# Mutating a minibinder against a YdhG-like domain-containing protein

The target is a YdhG-like domain-containing protein from Alcaligenaceae.

Target sequence: MNQQDYQAALRRVLDAHTADALLTLQGLFPRLPEKAREIQFGIFPDQDGEGTFSIVIGLDGPDLYVLNKAIDGYRHLFDVVHGEEGVSPKVPLFGREPGFCVQDVIADTAADWLEALWEQGGRAVSPLPACIYADEEYGTTTPRSLAADAAR

Starting minibinder: NYARRLVEEAKGIVLAVFKLMAREGIENTKAKRLAFRLEHLLNKMIQYGKRTANPEMRELFEKYARQFEGSLRELVPLLKRVIREMRRQ

The predicted pose of the binder on its target:
């Protein structure tokens, strides 16, 4: 599987979860604490480059633990877990190096999906701006700033 | 070894976050992102503990997850308390 085919396959899996992710964002916005200053979309690829990853929402502000407790239940946008029948959701997996950085492709593809998600359900209604970043500085196009039209 | 690697990484992150926030302030962006990573590792420990058939490993991961969650919870209050006490002197 080359990089372009991997990116397309990964994006298709993410797109299939857009509706659920939009519901999570819709539930998130009324729960944002007064002291939160920015929504953080964190992309966490597995370090071994197997192809699993998570996309998790955190909040920037004076006390991360306190802020993030306020949004419990609205933090996980996408999470690849190992189960009895392999991974779920089913993303492409790699047993050995495929000739490209898997974690960079994950970060950049997830960032593209998150920007599309934000344009569809965040930009017009969010009281806070957002940032997309990847763990370990993975990605060639991250971090990214996401403006909010209604920012307070 | 996966288990040991997660725990050792989390220990290093707790220390790094504390040092960065003490040196650069509680608003330091790099420290906040490391704290977010620590929280993500805690979630991975909890999920691994739920899936493992080994009860000793499950108990170990649950213990460390609680310990590191406690560290996250107390980090900012502790730093603010230390700064206040220094200013009284």
């Amino acid at each position: 599987m080359n990089q372009q085919d991997y990116q397309a396959a990964l994006r298709r899996v993410l797109d299939a979860h857009t509706a659920d992710a939009l519901l999570t964002l819709q539930g998130l916005f009324p729960r944002l604490p007064e002291k939160a200053r920015e929504i953080q979309f964190g992309i966490f690829p597995d370090q071994d480059g197997e192809g699993t990853f998570s996309i998790v929402i955190g909040l920037d502000g004076p006390d991360l633990y306190v802020l993030n407790k306020a949004i419990d239940g609205y933090r996980h946008l996408f999470d690849v877990v190992h189960g009895e029948e392999g991974v779920s959701p089913k993303v492409p997996l790699f047993g050995r190096e495929p000739g490209f950085c898997v974690q960079d492709v994950i970060a950049d593809t997830a960032a593209d999906w998150l920007e599309a998600l934000w344009e569809q359900g965040g930009r017009a209604v969010s009281p806070l701006p957002a940032c997309i970043y990847a763990d370990e500085e993975y990605g060639t196009t991250t971090p990214r700033s996401l403006a909010a039209d209604a920012a307070r | 070894n996966y288990a040991r690697r997660l725990v050792e990484e989390a220990k290093g992150i707790v220390l790094a976050v504390f040092k960065l926030m003490a040196r650069e302030g509680i608003e330091n962006t790099k420290a906040k992102r490391l704290a977010f990573r620590l929280e993500h590792l805690l979630n991975k420990m909890i999920q691994y503990g739920k899936r493992t058939a080994n009860p000793e490993m499950r108990e170990l991961f649950e213990k460390y997850a609680r310990q590191f969650e406690g560290s996250l919870r107390e980090l900012v209050p502790l730093l603010k308390r230390v700064i206040r006490e220094m200013r009284r002197q």

All structures and binding effects here are computed predictions, not measurements.

## Glu69Lys

The Glu69Lys variant's predicted affinity falls sharply. In the parent, the best design so far, Glu69 on helix 3 lies against target Tyr65 and hydrogen-bonds to it. The variant has no reliable pose, but target Lys69 is nearby, so repulsion between the lysines is a plausible cause.

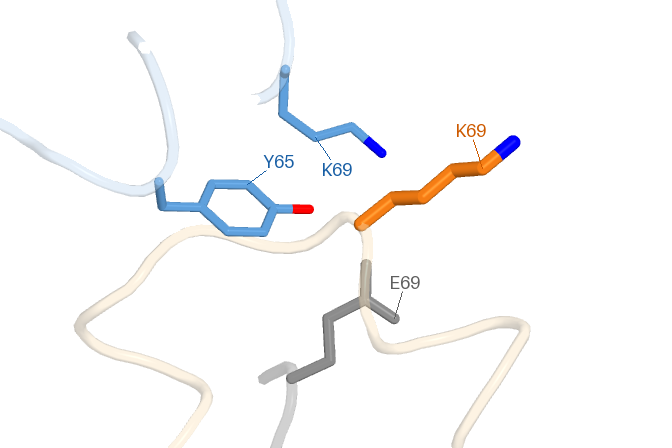
Glu69Lys overlaid on the parent's pose near target Tyr65 and Lys69, with the old side chain gray, the new one orange and target residues blue. The close-ups each come from a single predicted structure, whose polar contacts are dashed; the text goes by what most predictions agree on, which may be fewer bonds.

## His40Phe

If His40Phe is introduced, modelled binding is impaired. His40, on helix 2, rests against target Phe44, and phenylalanine extends that contact to Ser54 and Val56. However, binder Phe36 loses its hold on target Phe44, Val56 and Ile57, suggesting that the new ring gains ground at its neighbour's expense.

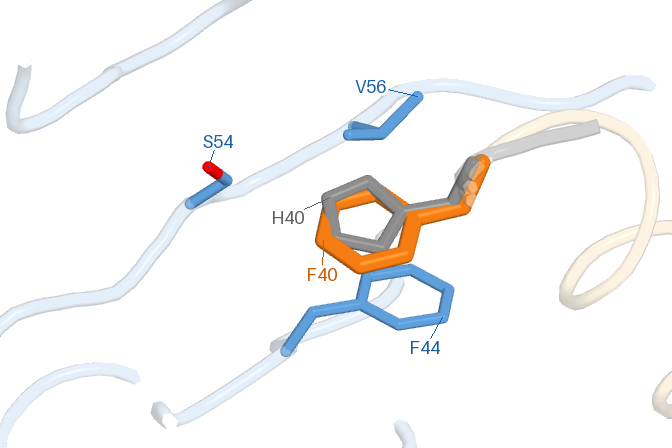
His40Phe beside target Phe44, Ser54 and Val56.

## Lys32Asp

Predicted affinity following Lys32Asp turns out much lower. Although close to the target's positive Arg37, Lys32 on helix 2 forms a salt bridge with target Asp60, hydrogen-bonds to the Gly61 backbone and leans on Leu64. The variant finds no dependable pose, probably because aspartate is short and puts a negative charge opposite Asp60.

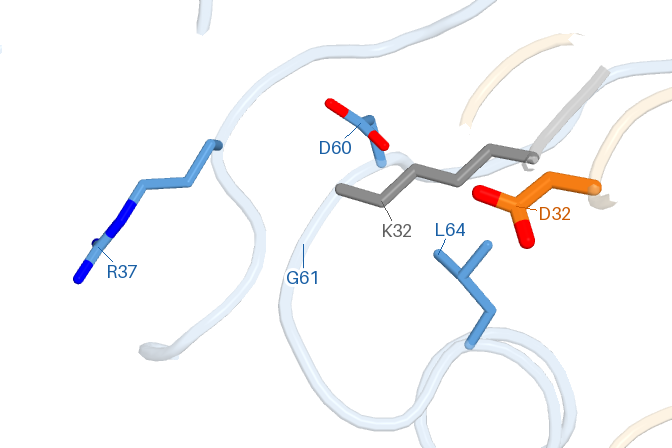
Lys32Asp with target Arg37, Asp60, Gly61 and Leu64.

## Arg33Tyr

With Arg33Tyr, computed binding comes out far weaker than the parent's. Arg33, on helix 2, lies against target Tyr133. A rigid ring may fit there less easily than a flexible chain, but without a trustworthy model of the variant complex, the contacts cannot settle this.

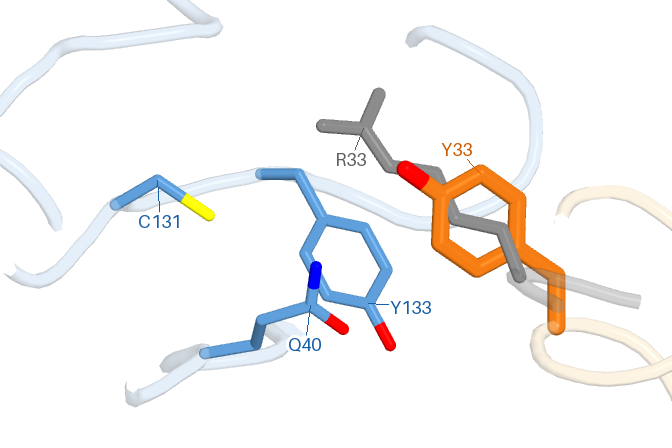
Arg33Tyr near target Gln40, Cys131 and Tyr133.

## Arg37His

For Arg37His, the prediction is greatly weakened binding. Binder Arg37 reaches from helix 2 to the target's Asp135 and Glu136, forming salt bridges with both loop residues. Histidine is shorter and mostly neutral, which likely explains why the variant has no convincing pose.

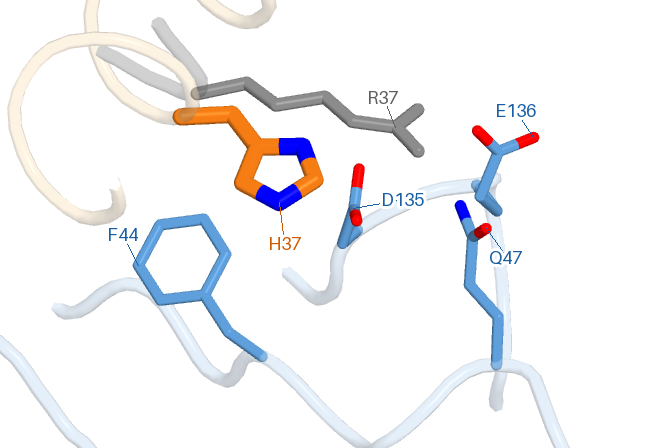
Arg37His with target Phe44, Gln47, Asp135 and Glu136.

## Ile26Tyr

The Ile26Tyr variant's predicted affinity decreases. Ile26 sits in a binder loop and only grazes target Pro62, while tyrosine makes no lasting target contact. Such a small difference does not readily explain the loss.

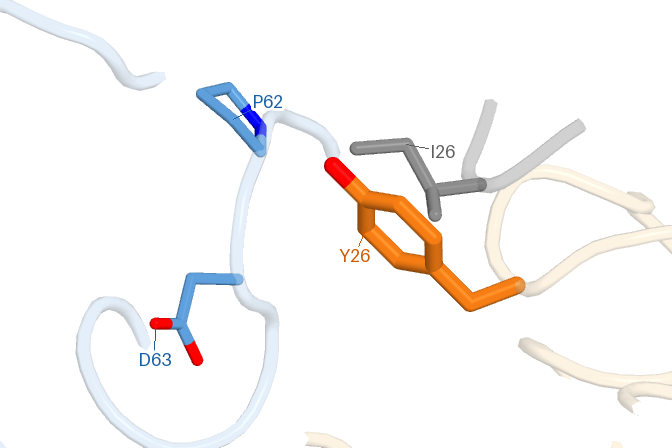
Ile26Tyr near target Pro62 and Asp63.

## Phe36Val

If Phe36Val is introduced, binding is expected to suffer badly. Phe36, on helix 2, covers a largely hydrophobic target patch formed by Phe44, Val56, Ile57, Gly58 and Tyr133. Valine is presumably too small to fill that space, and the variant does not dock reliably.

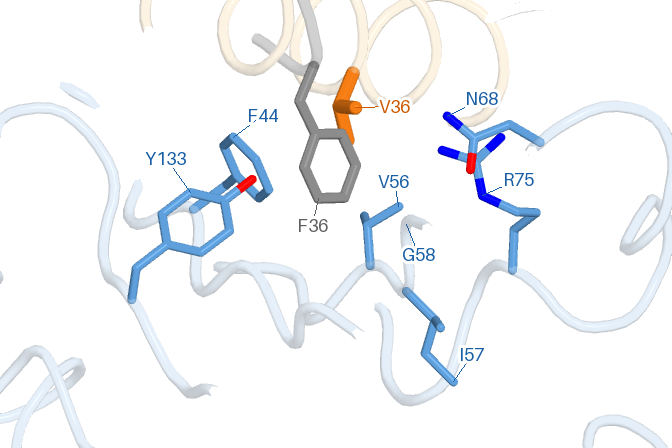
Phe36Val amid target residues including Phe44, Val56, Ile57, Gly58 and Tyr133.

## Glu39Leu

Modelled affinity following Glu39Leu turns out far lower. Glu39, on helix 2, hydrogen-bonds to target Asn68 and forms a salt bridge with Arg75. Leucine can do neither, and no credible pose emerges, suggesting that this parent's arrangement depends on those polar contacts.

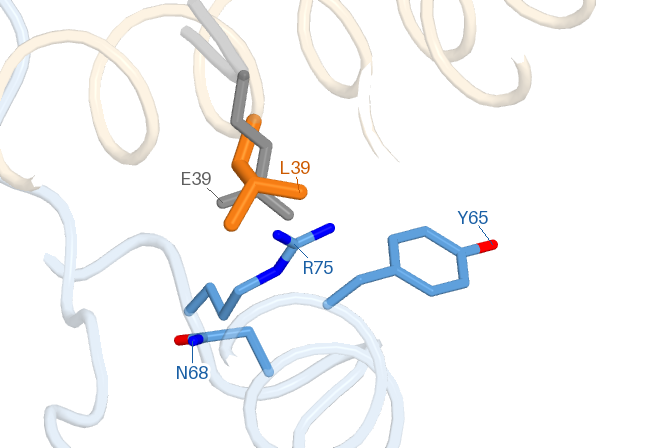
Glu39Leu with target Tyr65, Asn68 and Arg75.

## Glu39Lys

With Glu39Lys, predicted binding comes out much weaker than the parent's, again with an uncertain pose. Lysine removes the same carboxylate and would also face target Arg75 with a like charge. Since leucine is also poorly tolerated in this parent, repulsion need not be the main cause.

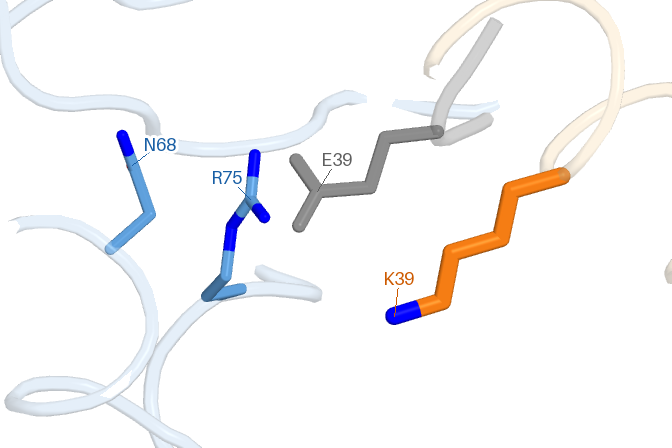
Glu39Lys beside target Asn68 and Arg75.

## Arg73Glu

For Arg73Glu, the computed verdict is a large loss of binding. Arg73, on helix 3, lies against target Tyr65. Glutamate is shorter and lacks the flat, positive group that suits an aromatic ring. That may matter, although the variant gives no dependable pose to inspect.

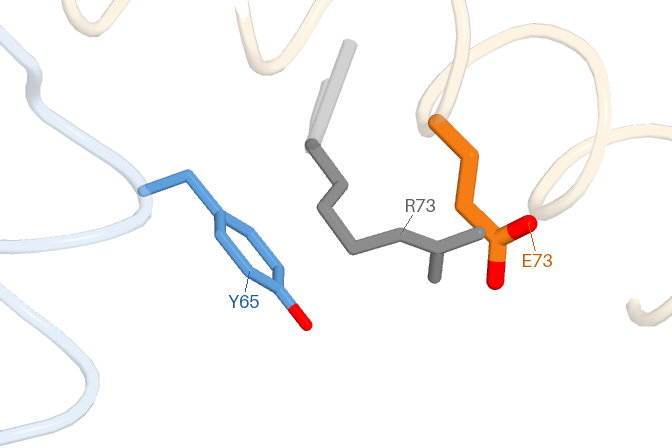
Arg73Glu overlaid on the parent's pose beside target Tyr65.

## Lys44Leu

The Lys44Leu variant's predicted affinity increases. Position 44, on helix 2, trades a salt bridge with target Asp46 for light contact with Ser54, Val80 and Val81. Meanwhile binder Arg5 takes up Asp46, Tyr2 meets target His82, and Phe36 adds target Gly42.

Leucine probably suits the two valines, but its contacts are so light that the gain may owe more to the surrounding adjustments. This variant becomes the parent.

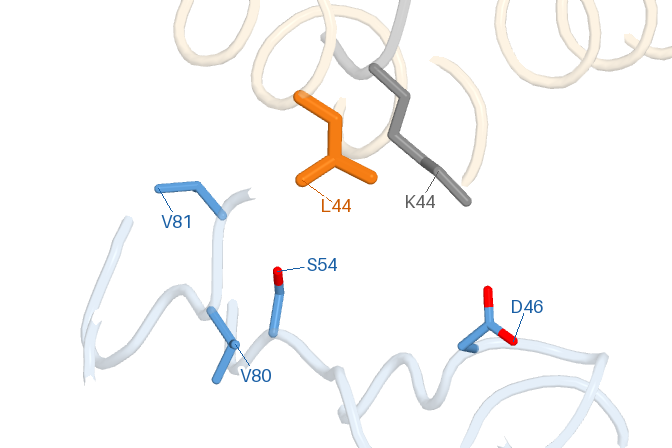
Lys44Leu with target Asp46, Ser54, Val80 and Val81.

## Arg5Ile

If Arg5Ile is introduced, modelled binding is severely impaired. In the new parent, Arg5 on helix 1 forms salt bridges with target Asp46 and Asp48, whereas isoleucine makes no steady contact. This acidic loop appears to want a positive partner.

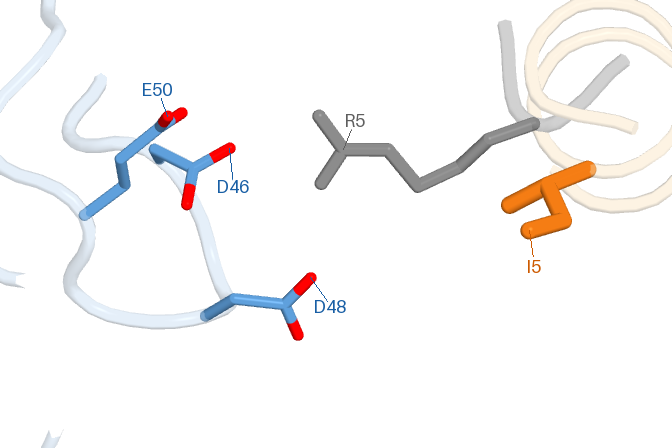
Arg5Ile near target Asp46, Asp48 and Glu50.

## Glu9Ile

Predicted affinity following Glu9Ile turns out much lower. Glu9, on helix 1, merely brushes target Gln47, and isoleucine loses that touch. Other contacts go too: binder Arg5 with target Asp46, Phe36 with target Gly42, and a backbone hydrogen bond from Ala53 to target Glu84. The damage therefore looks indirect, perhaps through the positioning of Arg5 one turn away.

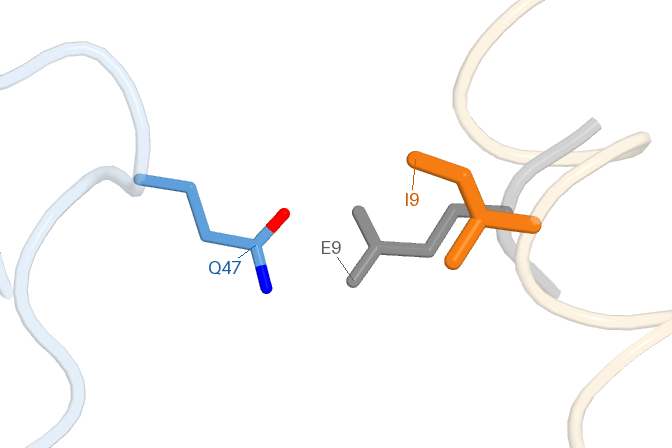
Glu9Ile beside target Gln47.

## Leu72His

With Leu72His, computed binding comes out far weaker than the parent's. Leu72, on helix 3, just reaches target Tyr65, while histidine has no stable target contact. Binder Glu69 also loses its hydrogen bond to Tyr65 and its salt bridge with target Lys69. A polar ring may disturb how helix 3 sits, though the lost contacts alone do not establish the cause.

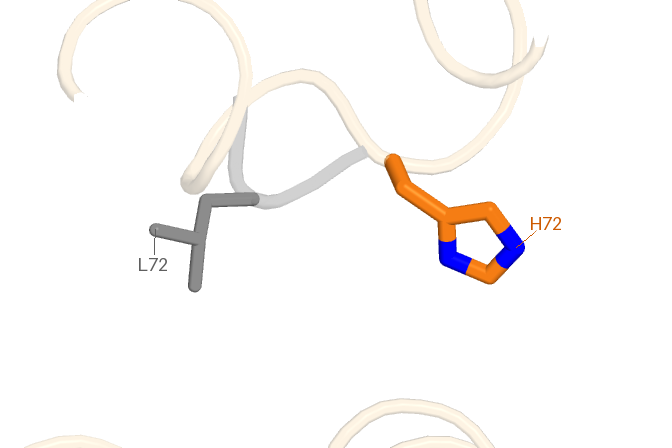
Leu72His with the old binder overlaid on the new pose, and no target residue near enough to draw.

## Glu69Leu

For Glu69Leu, the prediction is greatly improved binding. Glu69 contacts target Tyr65 and pairs with target Lys69, yet leucine makes no persistent target contact at all. Instead the binder shifts. On helix 1, Leu15 now meets Tyr65, and Phe18 meets both Leu64 and Tyr65. The contacts of binder Tyr2 with target His82, Arg5 with Asp46 and Phe36 with Gly42 disappear.

Removing the glutamate seems to permit a pose with better hydrophobic cover for this target helix. It also suggests that the earlier Glu69Lys loss came from lysine itself, though that trial had a different parent. The new parent is Lys44Leu + Glu69Leu.

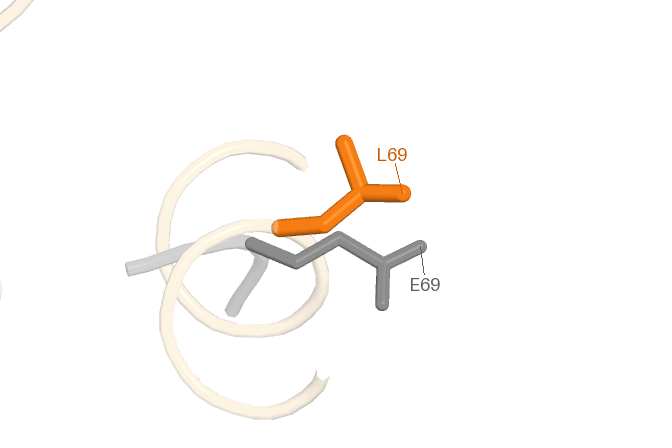
Glu69Leu with the old binder overlaid on the new pose, and no target residue within drawing range.

## Gln67His

The Gln67His variant's predicted affinity drops steeply. In the shifted pose, Gln67 on helix 3 rests against target Gln47, a contact histidine does not keep. Binder Tyr48 loses its hydrogen bond to the target His82 backbone, Met57 leaves His82, and Lys63 loses target Asp48. Glutamine may help seat this whole side of the interface.

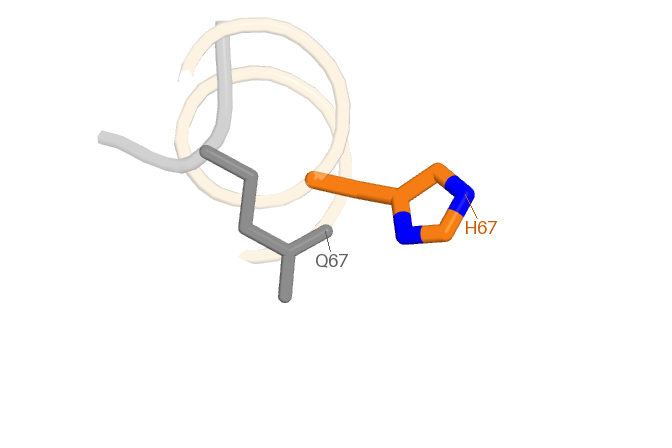
Gln67His with the old binder overlaid on the new pose, and no target residue close enough to show.

## Lys63His

If Lys63His is introduced, modelled binding is essentially unchanged. Lys63, on helix 3, forms salt bridges with target Asp46, Asp48 and Glu50. Histidine instead hydrogen-bonds to Asp46 and lies against Asp48. These contacts apparently compensate, perhaps because exposed salt bridges offer little net energy. The parent keeps its lysine.

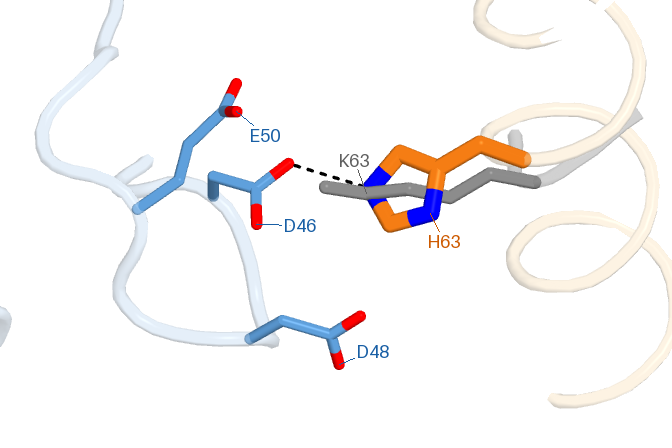
Lys63His with target Asp46, Asp48 and Glu50.

## Glu39Leu on Lys44Leu + Glu69Leu

Predicted affinity following Glu39Leu turns out about the same, and the mutation is not carried forward. Glu39 still pairs with target Arg75, which leucine only skims, but in this parent it has no hydrogen bond to Asn68. The same mutation was very costly in the starting design, so the shifted interface seems to depend less on this position.

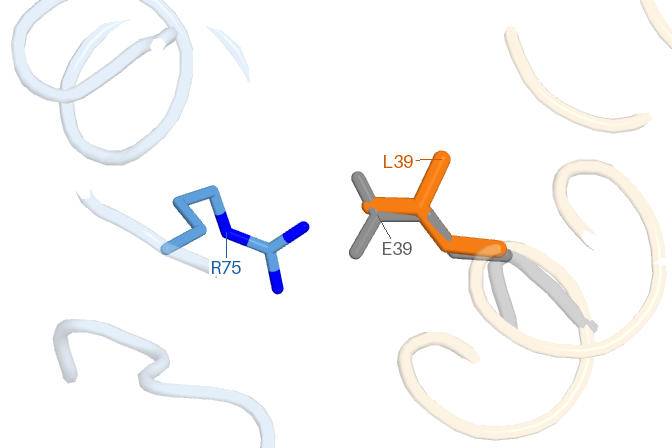
Glu39Leu beside target Arg75.

## What the target wants from a binder

The best design is Lys44Leu + Glu69Leu, with a confidently modelled interface and far better predicted binding than the start.

Final sequence: NYARRLVEEAKGIVLAVFKLMAREGIENTKAKRLAFRLEHLLNLMIQYGKRTANPEMRELFEKYARQFLGSLRELVPLLKRVIREMRRQ

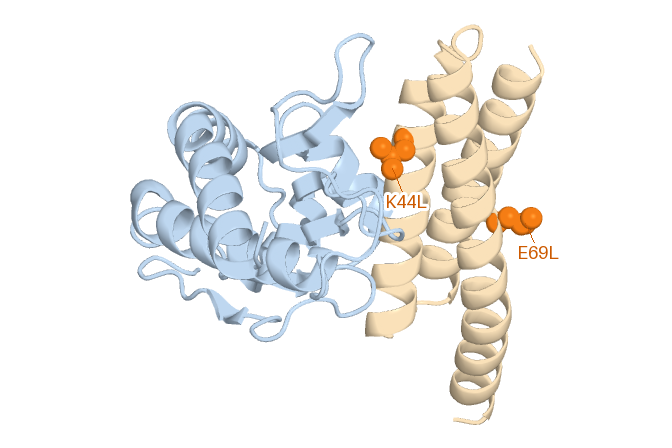
The final complex, with the target pale blue, the binder pale orange and the mutated side chains as orange spheres.

The predictions favor hydrophobic cover for target Leu64 and Tyr65, supplied by binder Leu15, Phe18 and Phe36, the last having moved to Leu64 and Asn68. They also favor leucine over the original charged residues at 44 and 69, apparently in large part for effects elsewhere in the interface.

Long, positive side chains suit the target's acidic sites: binder Lys32 at Asp60, and Arg37 at Asp135 and Glu136. Binder Arg33 against target Tyr133 and His40 against Phe44 are also preferred to the aromatic replacements tried. These preferences come from the starting pose, but the contacts survive the shift.

In the final pose, binder Gln67 at target Gln47 is sensitive to replacement, whereas position 63 accepts lysine or histidine and 39 accepts glutamate or leucine. Binder Tyr48, Arg51, Met57 and Leu60 surround target His82, though none is tested directly.

Before the shift, the predictions disfavor shrinking Phe36, reversing the charge at 32, 39, 69 or 73, and the mutations tried at Arg5, Glu9, Ile26 and Leu72. A residue with little target contact can still matter greatly, and any preference needs rechecking once the pose moves.